The target was bL21, a protein of the large ribosomal subunit in bacteria. The site lay mostly on its strands and took in some adjoining loop residues.

Target sequence: MYAVVETGGKQYKVAKSEIILVERLKAKEGAEVKLSKVLLAKEGNTTHIGNPYLKGSHVVCDVLGSARGDKVIAYKYKKRKSEKKKIGHRQDFTKLKVKEIEIAE

The starting binder was a 70-residue helical minibinder: PSLARLTRVLQETVRRHPASPEQKAYLVDFVMEVADAGDFSRRALRRRAARILRALARRLGLRIARRAAQ

Predicted structure:
Amino acid sequence: MYAVVETGGKQYKVAKSEIILVERLKAKEGAEVKLSKVLLAKEGNTTHIGNPYLKGSHVVCDVLGSARGDKVIAYKYKKRKSEKKKIGHRQDFTKLKVKEIEIAE
Amino acid sequence: PSLARLTRVLQETVRRHPASPEQKAYLVDFVMEVADAGDFSRRALRRRAARILRALARRLGLRIARRAAQ
């Protein structure tokens, strides 16, 4: 079972007990957050597709703390004209542990 | 294209072309596989994913005999 949630303008595939790195949230370590913008979910053999969100659905996460994104490259050198700005190896993210995925639609 | 854009295209496609539970599962799996493609060799697929998704949905609908649209 997994869901796709939106937070911070970005989308993430999440599953129960999974740890994900999301755009920084204001929540402090140890807090619980609910991600209510659920775009789609797969529960057993049932597929839920929101329009655009599955109303009444949410993903409950524990905030584990902050983390740096080791593999996140925001703007690679794909532009022909490159203003080359690179690339930070460091972006601040919030580490969340997915506790529950509750789907209503 | 980002996961968000792929998801929105999927949502619009399923809204405009009613799909069976099996077709929905197949299309979601396709979207997730394309969104997970991070290597460079699959870049063309990612750039055209919305068009490919719509074409795939139509092929699935053709096999189901276009139950609702026409």

The binding effects described here may be plausible, but they and the structures behind them were computed, never measured.

On the target, the site offered nonpolar side chains such as V4, L39, L40 and I49, the lysines K10, K13 and K42, and a loop running from G50 to P52. From the binder's first helix, L3 and A4 rested against target Q11, and T7 against target L39. The binder's own Q11 hydrogen-bonded to the backbone of target L39, G50 and P52. From the second helix, K24 and V28 lay on target I49, D29 formed a salt bridge with target K42, and M32 met target Y2, V4 and K13.

Every mutation below was in the binder, and each mutant was compared with the baseline, the best design up to that point.

## Mutant 1: A4E and L53P

The binder was modified through A4E and L53P, and its predicted affinity rose sharply. Like the alanine, E4 packed against target Q11 and shared a backbone hydrogen bond with it, but the longer side chain also reached target K10. Binder T7 gained a hydrogen bond to target Q11 and packing against Q11 and L40.

Position 53, in a loop, had no lasting contact before or after. The interface changes pointed toward E4, although the two mutations were never separated. Both were carried into the new baseline.

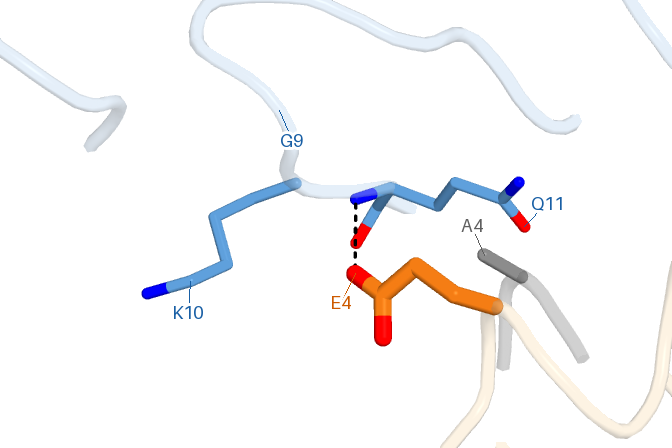
A4E beside target G9, K10 and Q11, with the old side chain in gray, the new one in orange and target residues in blue. Each close-up shows one of several predicted models, with close polar atoms joined by dashes; the text follows the consensus of the predictions, so the two can differ.

## Mutant 2: A35L and D36G

The expected effect of A35L and D36G on affinity was strongly detrimental. In the second helix, L35 found no stable contact, and G36 gave up the aspartate's faint touch on target K13. Binder L3 gained packing on target V4 and Y12, but T7 and L10 left target L40, and M32 left target V4. Glycine tends to destabilize helices, which may have loosened this one.

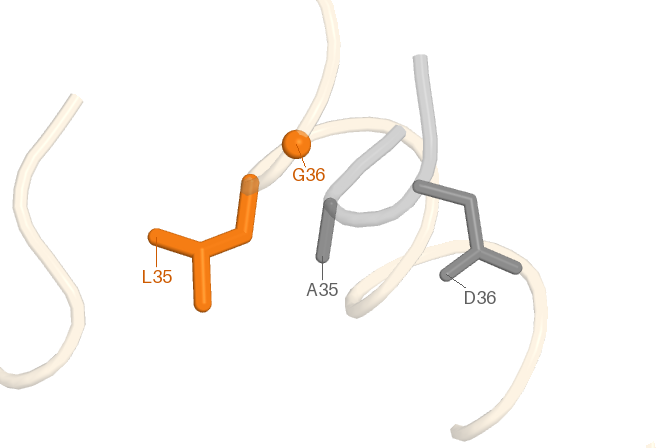
D36G and A35L, with the old binder laid onto the new pose and no target residue near enough to draw.

## Mutant 3: L10V and D36Q

In the L10V and D36Q mutant, predicted recognition of the target was much poorer than in the baseline. L10, in the first helix, had packed on target L40, whereas the shorter valine only grazed target I49. Binder V14 also lost its hold on I49. Q36 brushed target K13 as lightly as the aspartate had. Thinner nonpolar packing was a likely cause, though the lost charge could have contributed.

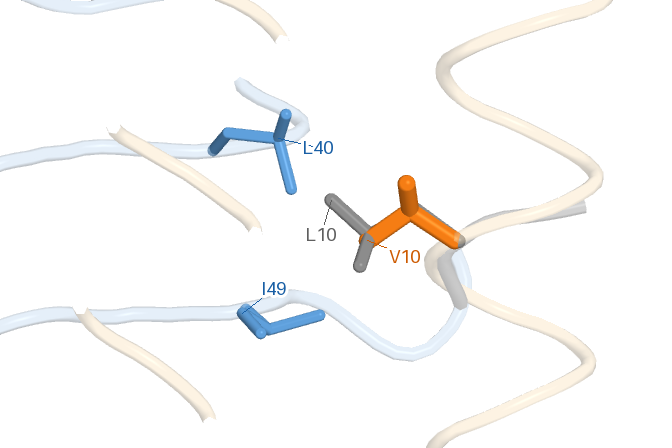
L10V with target L40 and I49.

## Mutant 4: L3S and L10M

With L3S and L10M, modelled affinity fell steeply. Serine kept little of the leucine's packing on target Q11, M10 lay on target I49 instead of L40, and binder T7 lost L40 too. Binder R8 gained a salt bridge to target E6, and R15 settled against target N51, but these polar partners apparently could not make up for the two leucines.

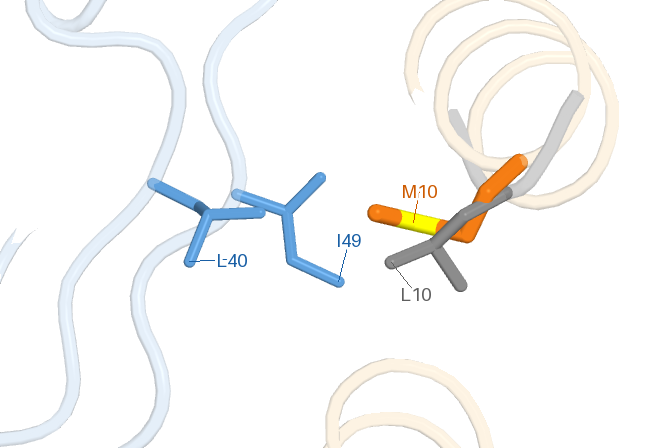
L10M with target L40 and I49.

## Mutant 5: E4Y and R15D

The computed effect of E4Y and R15D was a large loss of affinity. Tyrosine still packed on target Q11 but lacked the K10 contact and the backbone hydrogen bond. Binder T7 lost both its interactions with target Q11, suggesting that the ring had disturbed the first helix's seating. Further along that helix, D15 skimmed target N51 much as arginine had, but its reversed charge remained another possible cause.

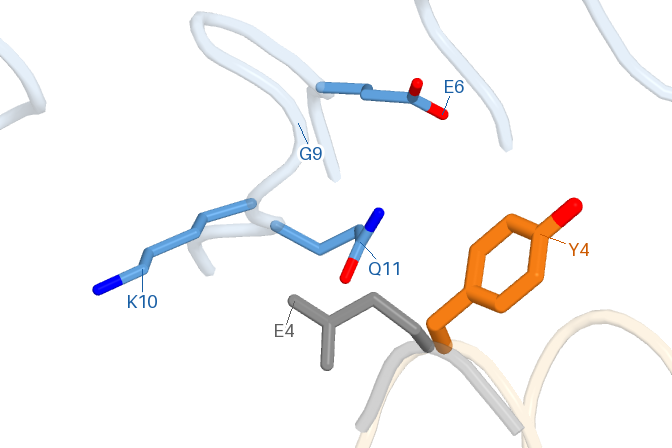
E4Y with target E6, G9, K10 and Q11.

## Mutant 6: V14R

The V14R mutant was predicted to recognize the target far less well than the baseline. V14, in the first helix, had packed on target I49. Arginine made no sustained contact, and the binder adopted a different pose. A long, charged side chain was probably a poor match for a spot where two small hydrocarbon groups had met.

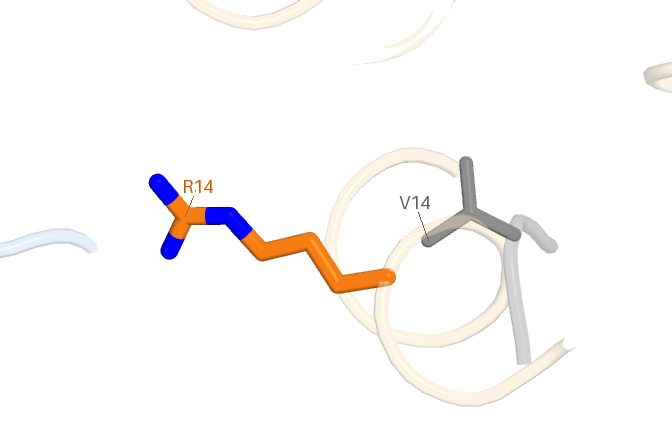
V14R, with the old binder laid onto the new pose and no target residue near enough to draw.

## Mutant 7: K24R and D29F

K24R and D29F altered the second helix, and expected affinity dropped greatly. K24 had lain across target T47 and I49, while D29 had paired with target K42. The mutant could not be placed reliably, so its contacts were unknown. Arginine preserved a charge, but phenylalanine could form no salt bridge, making D29F the likelier, though unproven, cause.

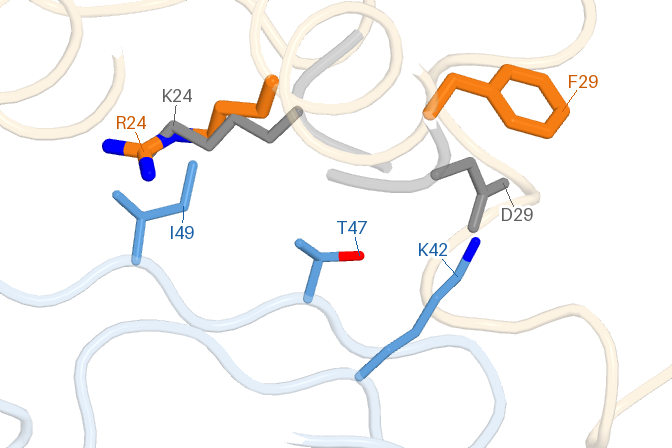
D29F and K24R with target K42, T47 and I49, the mutant laid onto the earlier design's pose.

## Mutant 8: E4T

The predicted effect of E4T on affinity was detrimental. Threonine retained packing on target Q11 but lost the K10 contact and the backbone hydrogen bond. It is shorter than glutamate and branches next to the backbone, a shape that helices tolerate less well, and either feature might have mattered.

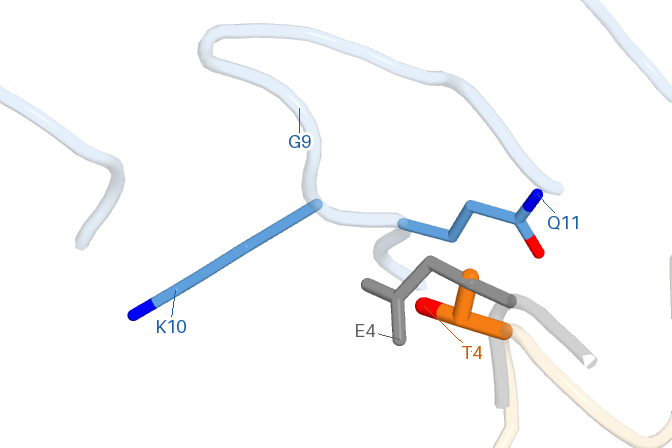
E4T with target G9, K10 and Q11.

## Mutant 9: E4Q

In the E4Q mutant, modelled recognition was about equal to that of the baseline, which kept E4. Glutamine gave up the same contacts as threonine, so those losses alone could not explain the previous result. Because glutamine is nearly glutamate's shape without its charge, a slender, flexible polar side chain seemed to matter more here than attraction to target K10.

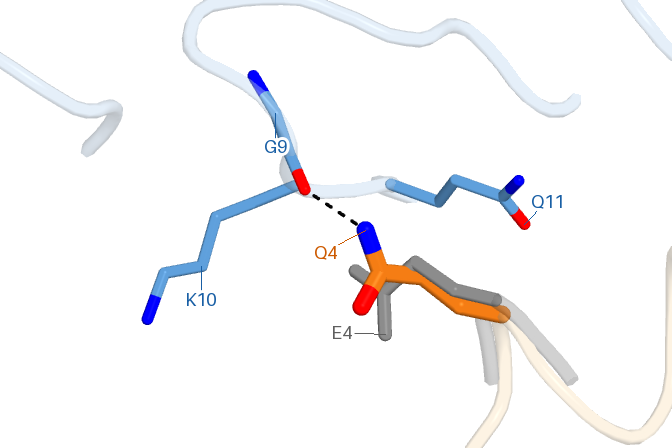
E4Q with target G9, K10 and Q11.

## Mutant 10: R15V

After R15V, predicted affinity fell markedly. Both arginine and valine made only glancing contact with target N51, so the local picture explained little. Elsewhere, binder L3 gained target Y12, while E4 and T7 lost their hydrogen bonds to target Q11 and T7 stopped packing on it. The mutation may have shifted the whole first helix.

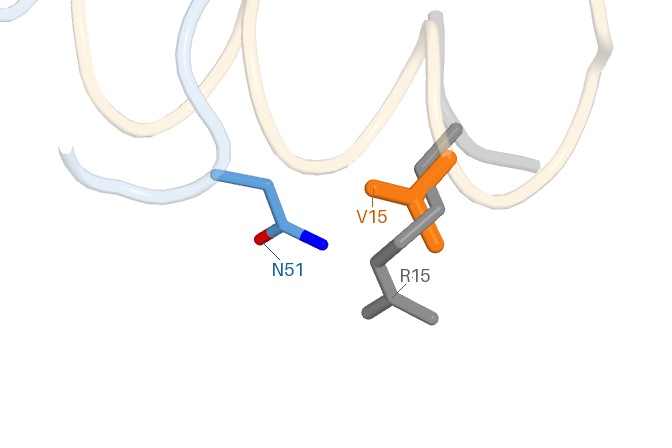
R15V with target N51.

## Mutant 11: L10Y and Q11H

The effect expected from L10Y and Q11H was severely detrimental, and no dependable binding arrangement emerged. L10 had packed on target L40, and binder Q11 had hydrogen-bonded to the backbone of target L39, G50 and P52. A glutamine amide can donate and accept hydrogen bonds in a geometry that histidine cannot easily copy. The bulkier tyrosine could also have interfered.

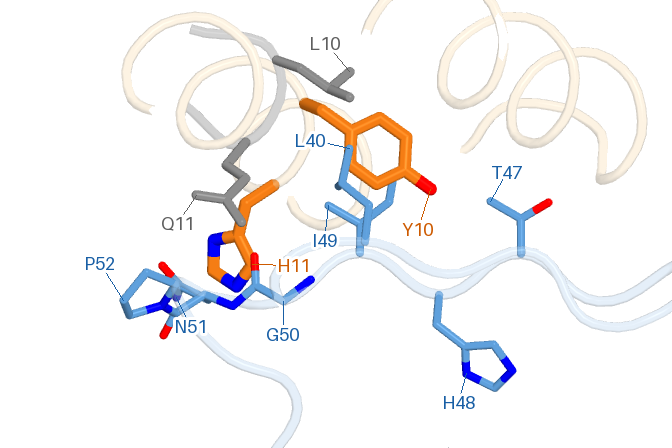
Q11H and L10Y with target L40 and T47 through P52, the mutant laid onto the earlier design's pose.

## Mutant 12: P21S

In the P21S mutant, computed recognition improved over the baseline. Position 21, in the second helix, held no contact with the target as either residue. However, binder D29 gained a hydrogen bond to target Y2, and L10 moved from target L40 to I49. Replacing the rigid proline perhaps let the helices settle differently. P21S joined A4E and L53P in the baseline.

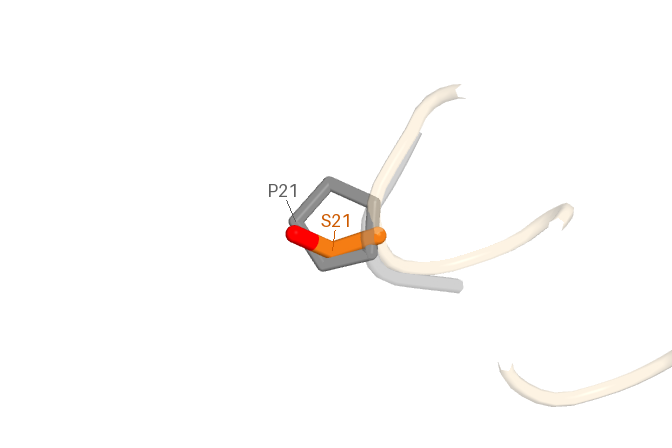
P21S, with no target residue near enough to draw.

## Mutant 13: E4W

The binder was modified through E4W, and its modelled affinity fell a long way. Tryptophan packed on target Q11 without the K10 contact or backbone hydrogen bond. Binder L3 gained target V4, but T7 lost its hydrogen bond and packing with target Q11, just as in the E4Y mutant. With no second mutation present, this strengthened the inference that large rings fitted poorly at position 4.

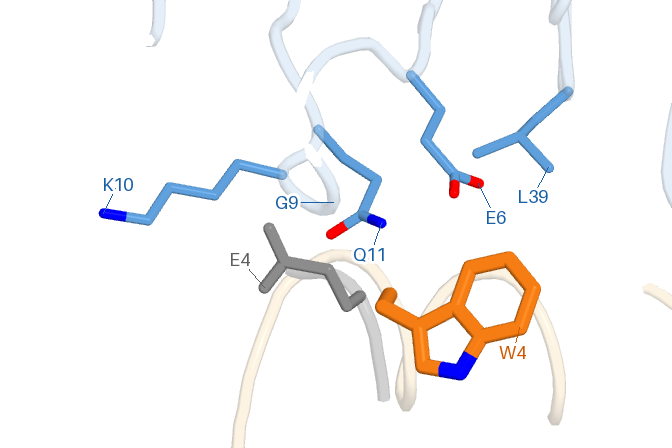
E4W with target E6, G9, K10, Q11 and L39.

## Mutant 14: L3Q and R15D

The predicted effect of L3Q and R15D on affinity was highly unfavorable, and the mutant's position on the target was uncertain. In this baseline, L3 packed on target Q11 and R15 hydrogen-bonded to target N51. The mutations put a polar group in place of a hydrocarbon and a short acid in place of a long hydrogen-bond donor. Either could have unsettled the first helix.

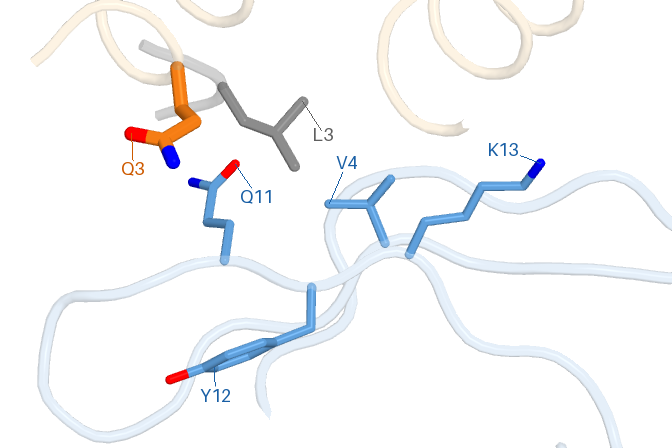
L3Q with target V4, Q11, Y12 and K13, the mutant laid onto the earlier design's pose.

## Mutant 15: V28T

In the V28T mutant, expected recognition was far poorer than in the baseline. Valine had packed on target T47 and I49, but threonine kept only T47. Despite some new packing elsewhere, binder E4 lost target K10, and both E4 and T7 lost their hydrogen bonds to target Q11. Threonine essentially swaps one of valine's methyl groups for a hydroxyl, so this spot appeared to need nonpolar character as well as the right size.

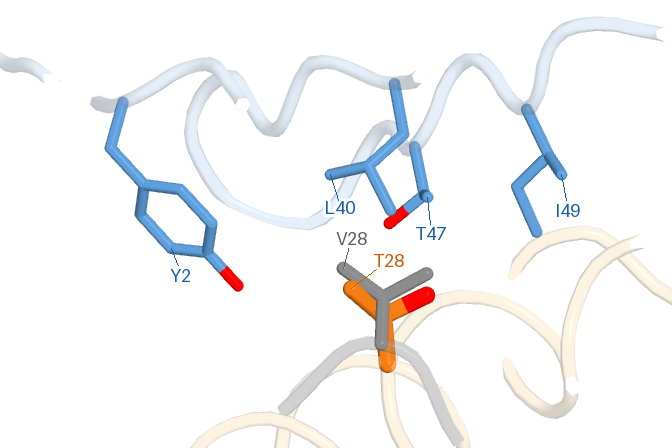
V28T with target Y2, L40, T47 and I49.

## Mutant 16: A25G and M32F

With A25G and M32F in the second helix, predicted affinity declined substantially. A25 had only skimmed target K42 and T47, and G25 formed a backbone hydrogen bond to T47. F32 kept the methionine's contacts with target Y2, V4 and K13 but missed A3. Across the interface, binder E4 lost target K10, T7 lost L40, and Q11 stopped packing on P52. A stiffer side chain at 32, a looser helix at 25, or both may have been responsible.

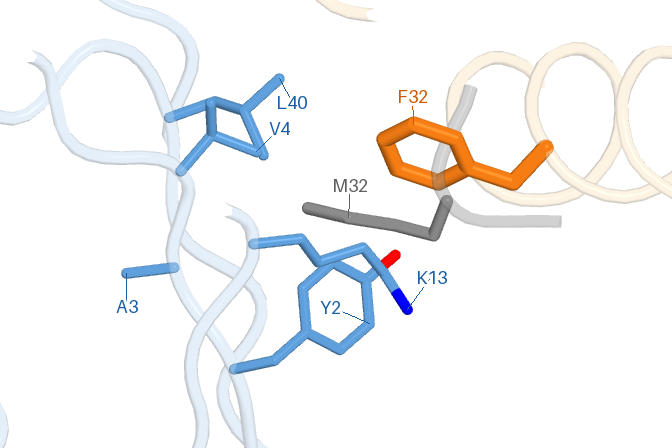
M32F with target Y2, A3, V4, K13 and L40.

## The resulting design

The best design was mutant 12, carrying A4E, P21S and L53P. It had a confidently modelled interface and was predicted to bind far better than the starting binder.

Final sequence: PSLERLTRVLQETVRRHPASSEQKAYLVDFVMEVADAGDFSRRALRRRAARIPRALARRLGLRIARRAAQ

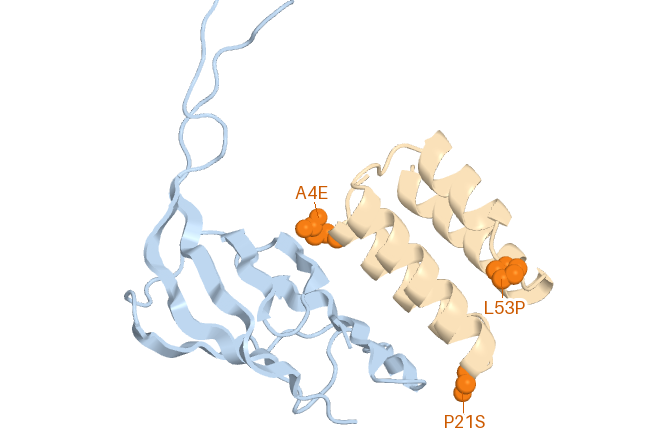
The final complex, with the target in pale blue, the binder in pale orange and side chains that differ from the start as orange spheres.

## What the target wanted

The predictions favored nonpolar cover over target I49, supplied by binder L10, V14, V28 and the hydrocarbon stem of K24. Charge at 14 and a hydroxyl at 28 were each strongly disfavored on their own.

Around target Q11, they favored a slender glutamate or glutamine at binder position 4 over threonine or an aromatic ring, flanked by L3 and a hydrogen-bonding T7. At the target's loop, the preferred design used binder Q11 to bond to the backbone and R15 to reach N51.

On the second helix, it kept a flexible M32 against target Y2, A3, V4 and K13, with the acids D29 and D36 paired to target K42 and K13. Support for these three residues, and for binder L3, L10, Q11 and K24, came only from double mutants, and T7 was never varied. Overall, the predictions favored preserving the nonpolar patch and the hydrogen bonds on either side of it, while avoiding bulky rings at the interface and, more tentatively, glycine within the second helix.